A nanobody against a mycobacterial NTF2-family protein

The site on this target mixes nonpolar side chains with charged and polar ones across a largely helical surface. A binder has to cover the former without stranding the latter away from water and without a partner. The target is a nuclear transport factor 2 (NTF2) family protein, or possibly one domain of it, from an unclassified Mycobacterium. All structures and outcomes here are computed predictions, untested by experiment.

Target sequence: MSTSVAVSDGGDAQQSENLNLILAFFAALSDGRYDDAQALLRPQASWWVLHKRGYVDPAIWFSGLANLFPEGLQFKVVGTTVEGPRIALRAEASGKTVTGREFDNAYHFLFEIDAGRICAAWEYGDTLHADRILRG

Starting nanobody (VHH): QVQLVESGGGLVQAGGSLRLSCAASGSIFIILKMGWYRQAPGKQRDFLAVININGNTKYADSVKGRFTISRDNAKNTAYLQMNSLKVEDTAVYYCAALIWRLGFDLYWGQGTQVTVSS

Computed backbone of the complex, before any changes:
């Protein structure tokens, strides 16, 4: 008796590299290495955020995190879906703010990757929860 | 919505001093960083000074020793003390603030004219 198994590992190599890039991005954010995280973006990458229902300059986003979470915003990736150049990602975040307040939140991101760089991101998070913590 | 309003501009003789203020108003927000920029006619907008929520500052080389940025977090206001003013300091001065309000964003004031006459 022989069992044939379809070998698809070579076809998945680019998707694995793309996933590793996104995991490295969140590791950099978790370590407070915000310049390293930003360097994984293409220079004209788009960054969409729910609270504006529109785009922001990614530099503003990274500067915001660096100033609010100077020691890092820790991300736990809880699930991913990979389809070609796109990665949908569920994450939980926690950290200590610059004023010593404990912060947590949950996010969903959709990333698009081209030529080894992040070219687009769509960010969804619990805006009300974040507002209550940061104001309280 | 968040608004930044500059004040304190005007006409001053060379060698004189001015103090600019930038007050943030509006709905609930956290001001992470505030900065001052200027733009003379026909020139690009130049960075001058920035101060973060912890009071750490950075200055452009062209204004070090003459300009001092400070902030009053209770009043949501940043100040730019400008001493030893020169004719070449003539410009529109803009305040900018990196603010968290439901997310991060950068806000700009409308600008205030500073004119230094000899």
């Amino acid at each position: 008796m022989s069992t044939s198994v379809a070998v698809s590992d070579g076809g998945d190599a680019q998707q694995s590299e793309n996933l590793n890039l996104i995991l490295a991005f969140f590791a950099a954010l978790s370590d407070g290495r915000y310049d390293d995280a930003q360097a994984l973006l293409r220079p004209q990458a788009s960054w969409w955020v729910l609270h504006k229902r529109g785009y922001v300059d990614p530099a503003i986003w990274f500067s915001g995190l660096a100033n609010l979470f100077p020691e890092g915003l820790q991300f736990k990736v809880v699930g991913t879906t990979v389809e070609g150049p796109r990665i949908a990602l569920r994450a939980e975040a926690s950290g200590k703010t610059v004023t010593g307040r404990e912060f947590d939140n949950a996010y969903h991101f959709l990333f698009e990757i081209d030529a080894g760089r992040i070219c687009a991101a769509w960010e969804y998070g619990d805006t009300l929860h974040a507002d209550r913590i940061l104001r309280g | 919505q968040v608004q930044l309003v500059e004040s304190g501009g005007g006409l001053v003789q060379a060698g004189g001093s001015l103090r600019l203020s930038c007050a943030a108003s509006g709905s609930i927000f956290i001001i992470l960083k505030m900065g001052w920029y200027r733009q003379a006619p026909g020139k690009q907008r130049d960075f001058l000074a920035v101060i973060n929520i912890n009071g750490n500052t950075k200055y452009a080389d062209s204004v070090k020793g003459r300009f001092t940025i400070s902030r009053d977090n209770a009043k949501n206001t940043a100040y730019l003390q400008m001493n030893s003013l020169k004719v070449e300091d003539t410009a529109v001065y803009y305040c900018a603030a990196l603010i968290w309000r439901l997310g991060f964003d950068l806000y700009w004031g409308q600008g205030t004219q500073v004119t230094v006459s000899s």

Residues are numbered sequentially along each chain, not by an antibody scheme. Mutations are always in the binder, and target residues are labelled as such. Each candidate is made from and compared with the template, the best design up to that point.

The first candidate is L102I, in CDR3, where the leucine rests on target T127 and D131. The mutation is predicted to be deleterious and is dropped. I102 only grazes target H51 and D131. Isoleucine is as nonpolar as leucine but branches next to the backbone, which may suit this part of the loop poorly.

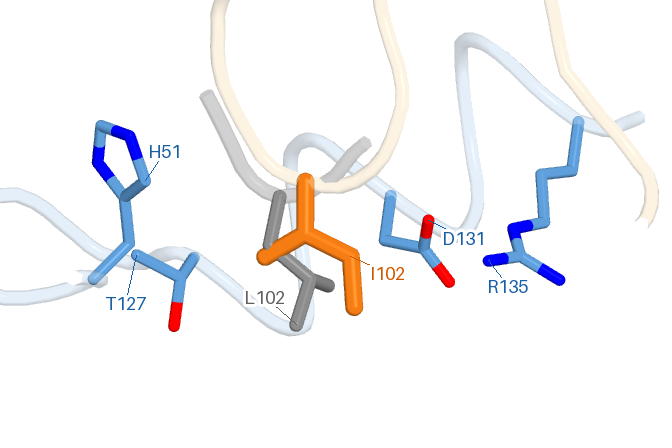
L102I near target H51, T127 and D131, with the old side chain gray, the new one orange and target residues blue. Dashes in these pictures mark polar contacts in a single prediction; the discussion ignores those that don't recur across predictions.

F104Y/D105Y changes two neighbors in CDR3. F104 lies against target W61, G64, L65 and L68, and D105 forms a salt bridge with target K52. The candidate is far inferior by the score and is discarded. No reliable pose emerges. Adding a hydroxyl at a nonpolar patch and removing a charge partner could each contribute.

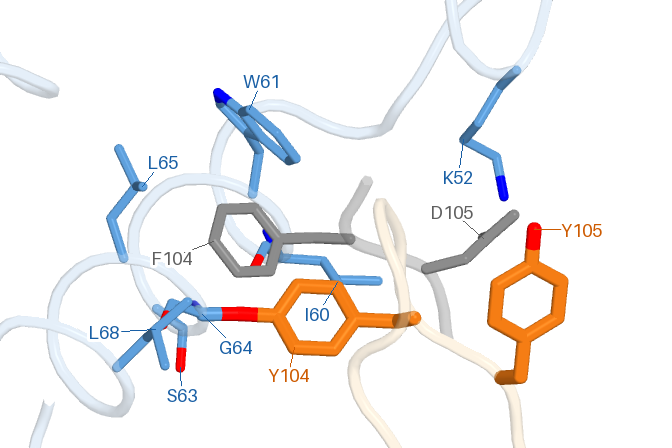
F104Y/D105Y with target K52, W61, G64, L65 and L68.

In F29S/N54L, the CDR1 phenylalanine being replaced has no steady target contact, and the CDR2 asparagine just brushes target V98. The calculation favors the pair, which becomes the template. S29 hydrogen-bonds to target D131 and touches target L134, while L54 packs against target V98. Binder L32 gains target G64, although I28 loses target R135 and L102 loses target T127. Both new side chains suit their neighbors, but this candidate cannot apportion the credit.

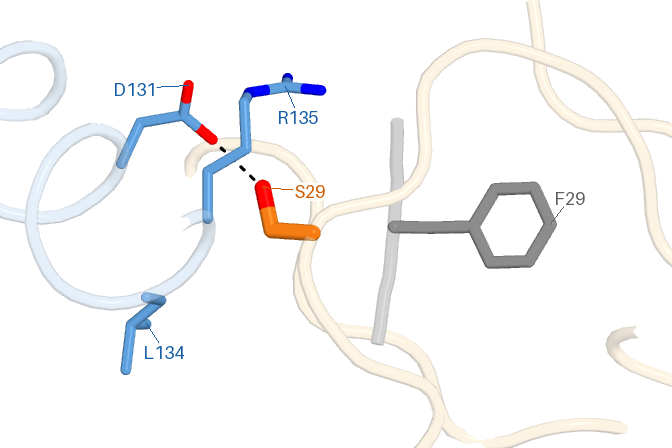
F29S beside target D131, L134 and R135.

G103L/L106F enlarges a glycine that skims target H51 and a leucine that sits on target I60. The predicted effect is strongly negative, and the template stands. L103 reaches target H51 and K52, F106 stays on target I60, and L102 adds contacts. However, D105 loses its salt bridge and L98 leaves target S63. The added bulk seems to displace interactions worth more than those it creates.

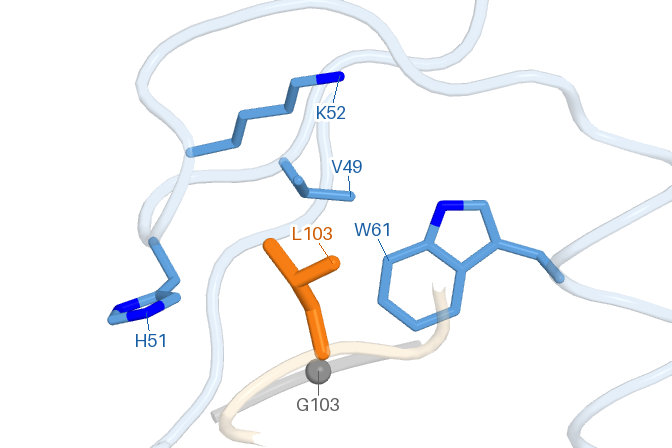
G103L with target V49, H51 and K52.

L98D/G103T replaces the leucine against target S63 and the glycine near target H51. It is heavily disfavored by the calculation and is not kept. The binder cannot be placed with confidence. Burying a carboxylate where leucine sat would be costly, and a branched threonine could also strain the loop.

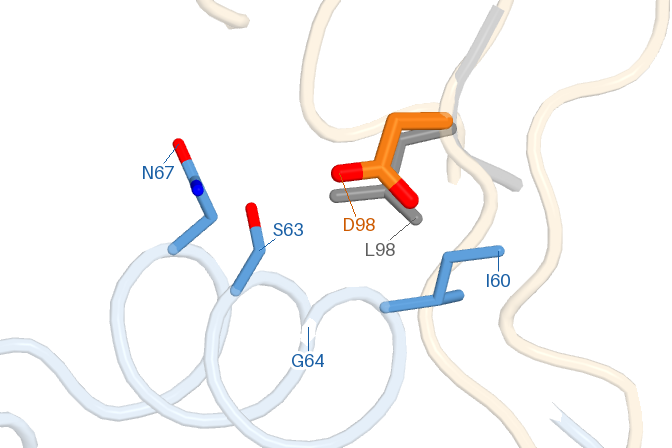
L98D, laid onto the template's pose, with target I60, S63, G64 and N67.

S29G/L54N removes the serine bonded to target D131 and the leucine on target V98. The pair is predicted to be neutral, so the template keeps S29 and L54. G29 has no steady contact, N54 hydrogen-bonds to the backbone of target V98, and L32 loses target G64. This candidate differs from the starting design only in having glycine at 29, which suggests that the earlier gain owes more to removing phenylalanine than to the serine's hydrogen bond.

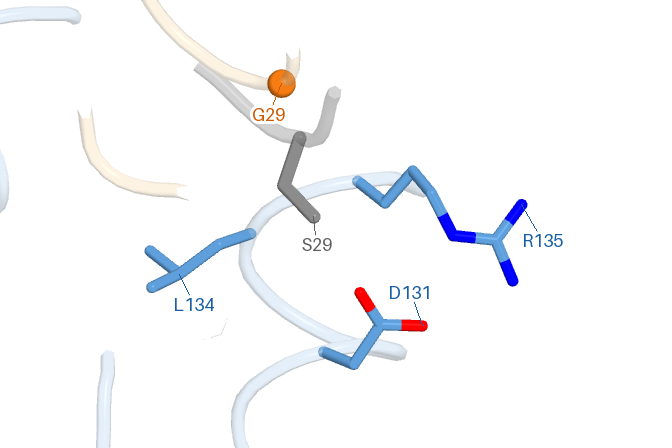
S29G beside target D131, L134 and R135.

K33T/W100Y/R101S alters a lysine hydrogen-bonded to target S63, a tryptophan on target A130 and L134, and an arginine at the fringe of target H51. The combination is predicted to strengthen binding and is adopted as the template. T33 lightly touches target N67, while Y100 and S101 keep their predecessors' contacts. I28 gains a backbone hydrogen bond to target R135, and L102 regains target T127. Smaller side chains may let the loops settle closer, and shedding positive charge may help near target K52 and R135.

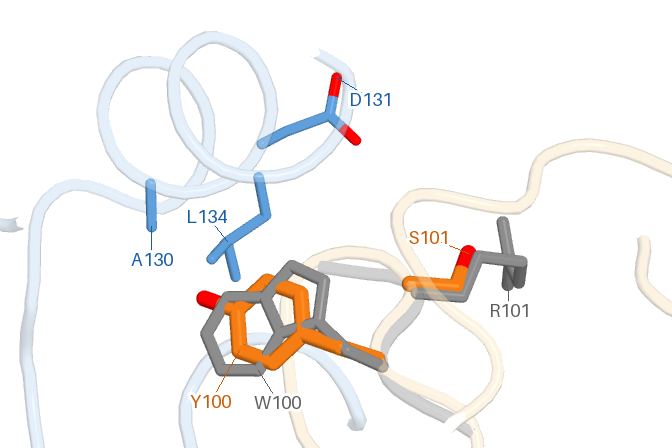
W100Y/R101S with target A130, D131 and L134.

G103Q/F104Y changes the glycine by target H51 and the phenylalanine on the target patch of W61, G64, L65 and L68. The candidate is inferior by the score and is set aside. Q103 packs against target V49 and H51, and Y104 covers the same patch as before. The contacts do not explain the loss, though reduced loop flexibility or a poorly solvated hydroxyl might.

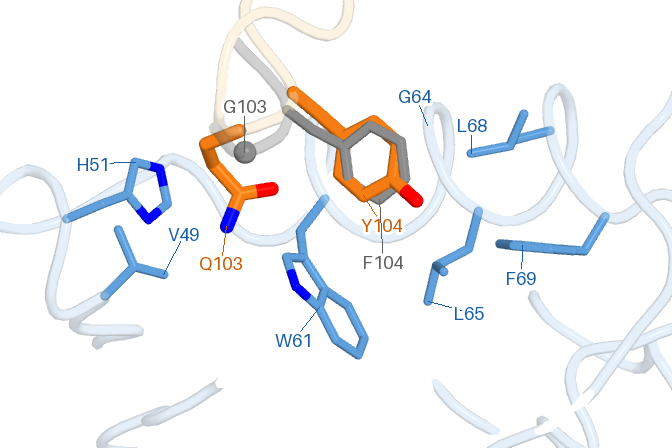
G103Q/F104Y with target V49, H51, W61, L65 and L68.

I30N/D105Y replaces an isoleucine loosely touching target L68 and L134, along with the aspartate paired with target K52. It is predicted to weaken binding, and neither mutation is retained. N30 hydrogen-bonds to the backbone of target L134, and Y105 leans on target K52 without a salt bridge. T33 moves onto target N67, but I28 loses its bond to target R135 and S29 loses target D131 and L134. The new interactions apparently do not repay the lost charge pair and the disturbance to CDR1.

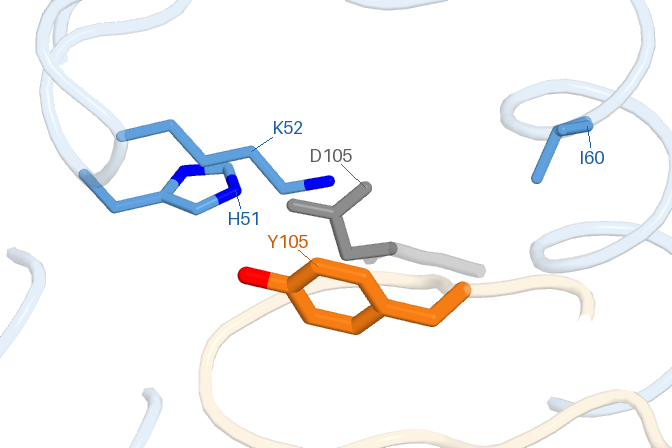
D105Y with target H51, K52 and I60.

L32F/Y100A/G103S involves the leucine on target G64, N67 and L68, the tyrosine on target A130 and L134, and the glycine near target H51. The calculation strongly disfavors it, and it goes no further. The pose is uncertain. Phenylalanine may crowd the helix and alanine may leave a gap, but neither effect can be separated from the change at 103.

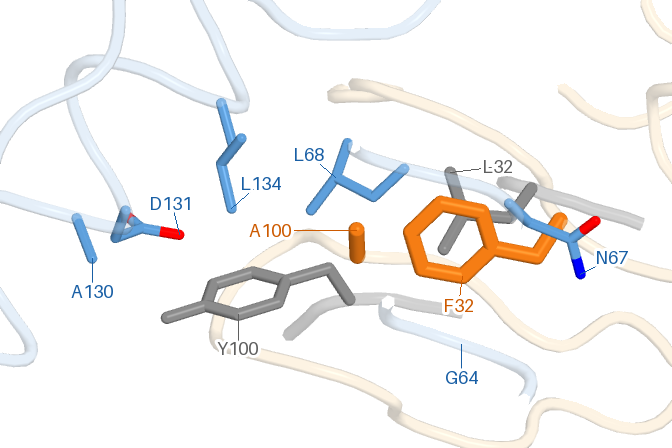
L32F/Y100A with target G64, N67, L68, A130 and L134.

T33K restores the original lysine in place of a threonine that grazes target N67. The score is essentially unchanged, and T33 stays. K33 lies along target N67 without recovering its hydrogen bond to target S63. Since either residue serves here, the gain from K33T/W100Y/R101S probably comes from one or both CDR3 mutations.

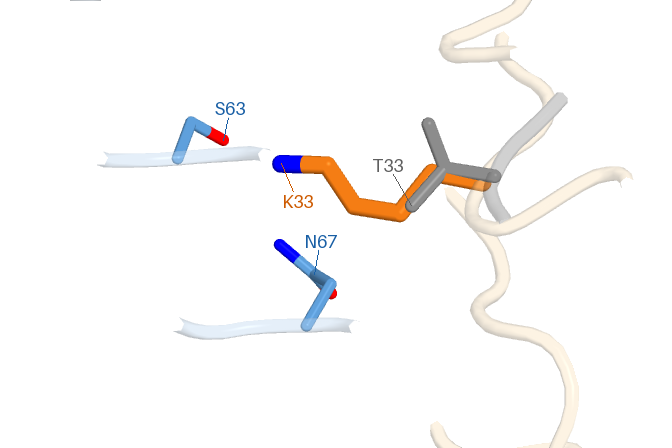
T33K beside target S63 and N67.

L32F/I53F/G103R puts larger side chains at the leucine on target G64, N67 and L68, the isoleucine on target V98 and T99, and the glycine by target H51. The predicted effect is severely negative, leaving the template as it is. No dependable pose is found. Crowding is plausible at any of these positions, and arginine also brings positive charge toward target K52.

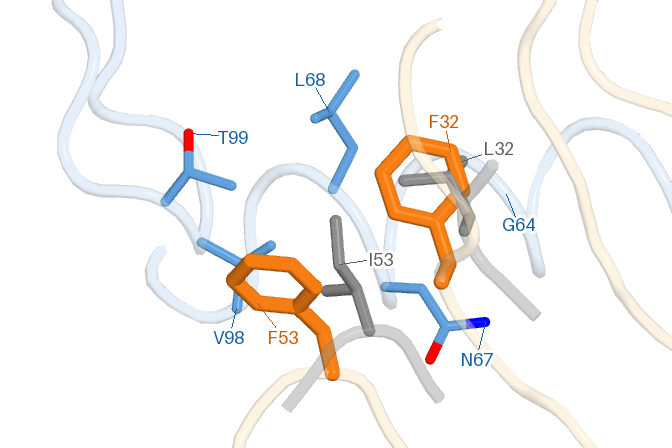
L32F/I53F with target G64, N67, L68, V98 and T99.

S27Y/L98H/F104H replaces a serine hydrogen-bonded to target R135, the leucine on target S63 and N67, and the phenylalanine on the nonpolar patch. This candidate is predicted to be highly deleterious and is rejected. Its placement is unresolved. Histidine carries ring nitrogens that need hydrogen-bond partners, so it is probably a poor substitute for hydrocarbon against this helix, and S27Y may add to the cost.

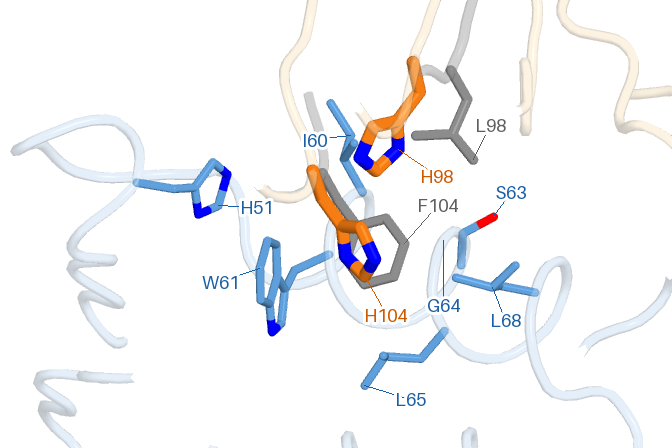
L98H/F104H with target W61, S63, G64, L65 and L68.

S29F/L32H/G103K changes the serine at target D131 and L134, the leucine at target G64, N67 and L68, and the glycine at target H51. By the score it is much inferior, so nothing carries over. There is no trustworthy pose to inspect. The returning phenylalanine, a polar ring at 32 and a lysine near target K52 are all possible causes.

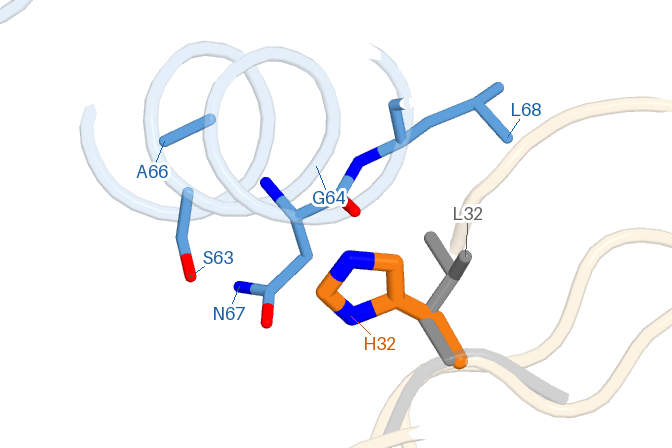
L32H, laid onto the template's pose, with target G64, N67 and L68.

Y100F/F104N/L106K acts on the tyrosine covering target A130 and L134, the phenylalanine over target W61, G64, L65 and L68, and the leucine on target I60. It is predicted to weaken binding greatly and is dropped. The model gives no convincing complex. Y100F is chemically mild, so suspicion falls more on the polar replacements at 104 and 106, though none is tested alone.

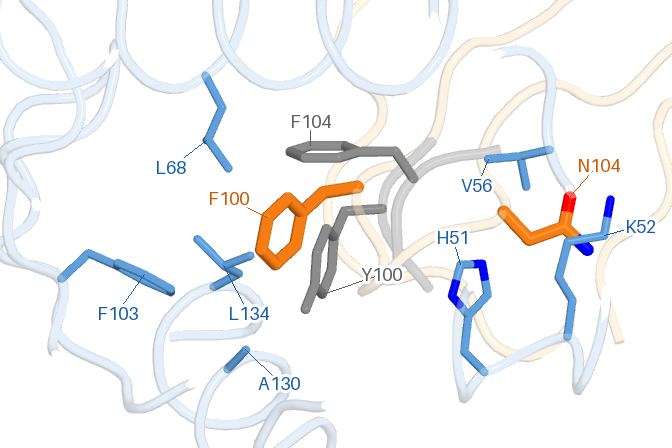
Y100F/F104N, laid onto the template's pose, with target H51, L68, A130 and L134.

I53M/F104E/D105Q replaces the isoleucine against target V98 and T99, the phenylalanine on the nonpolar patch, and the aspartate at target K52. The calculation disfavors it by a wide margin, and the template is unchanged. The binder has no well-defined position. A charge on the patch and a neutral amide facing the lysine probably mismatch both surfaces, while the part played by methionine is unknown.

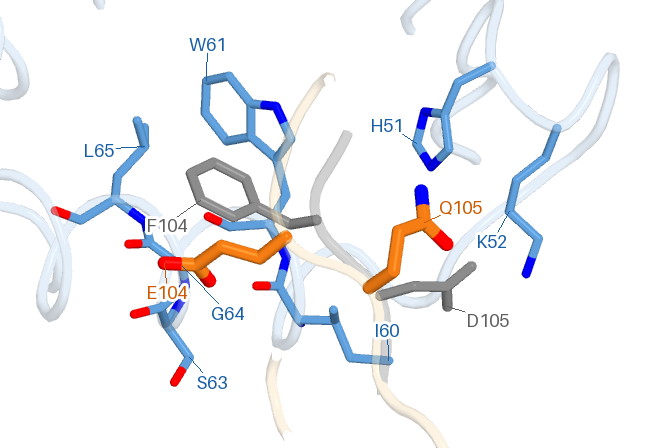
F104E/D105Q, laid onto the template's pose, with target K52, W61, G64 and L65.

L54V/S101P changes the leucine on target V98 and the serine that skims target H51. The predicted effect is large and negative, and both are discarded. V54 still packs on target V98, P101 only brushes target D131, and T33 gains target N67, while L102 loses its hold on target D131. Position 54 has tolerated both asparagine and leucine, so proline's restriction of the CDR3 backbone is the likelier cause.

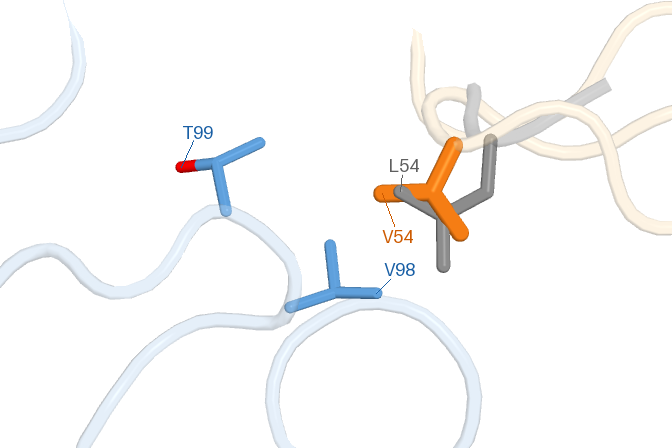
L54V beside target V98 and T99.

L102G removes the side chain that rests on target T127 and D131. The candidate is superior by the score and becomes the template. G102 makes a backbone hydrogen bond to target D131, and S29 now packs against that residue too, although I28 loses its bond to target R135. Glycine presumably lets the main chain approach the aspartate. Together with L102I, this suggests that backbone freedom matters more here than nonpolar bulk.

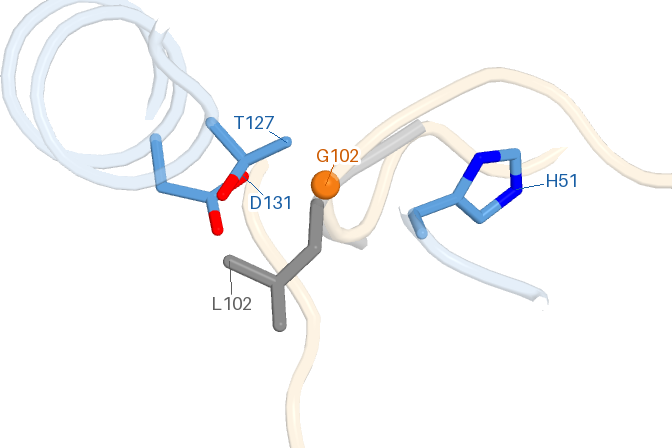
L102G with target H51, T127 and D131.

This design is the best overall. It carries F29S/K33T/N54L/W100Y/R101S/L102G, is far superior to the start by the score, and has a confidently predicted interface.

Final nanobody: QVQLVESGGGLVQAGGSLRLSCAASGSISIILTMGWYRQAPGKQRDFLAVINILGNTKYADSVKGRFTISRDNAKNTAYLQMNSLKVEDTAVYYCAALIYSGGFDLYWGQGTQVTVSS

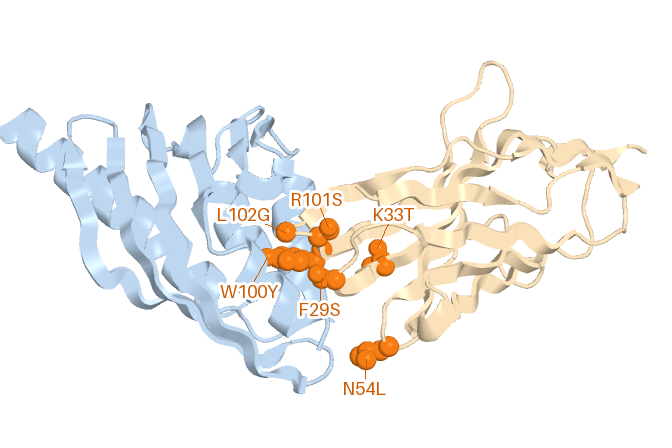
The final complex, with the target pale blue, the binder pale orange and side chains that differ from the start as orange spheres.

The predictions favor a binder that lays nonpolar side chains along the target helix from I60 to L68. Binder F104 covers target G64, L65 and L68 and bonds through its backbone to target H51, with binder L32, L98 and L106 alongside. On neighboring surfaces, binder I30 and Y100 cover target L134, and I53 and L54 meet target V98. The charged target residues appear best served by polar partners: an aspartate at binder 105 for target K52, and the backbone of a glycine at binder 102 for target D131. A small residue, serine or glycine, suits binder 29, while 33 accepts threonine or lysine and 54 accepts leucine or asparagine.

The calculations disfavor candidates with polar or charged replacements at binder 98, 104 or 106, rings at 32, loss of the charge at 105, proline at 101, isoleucine at 102, or any tested side chain at 103. Except for L102I, these all come in combinations, so the individual penalties are inferred. Overall, the predictions favor keeping the nonpolar contacts and the salt bridge while leaving the CDR3 stretch from 101 to 103 small and flexible.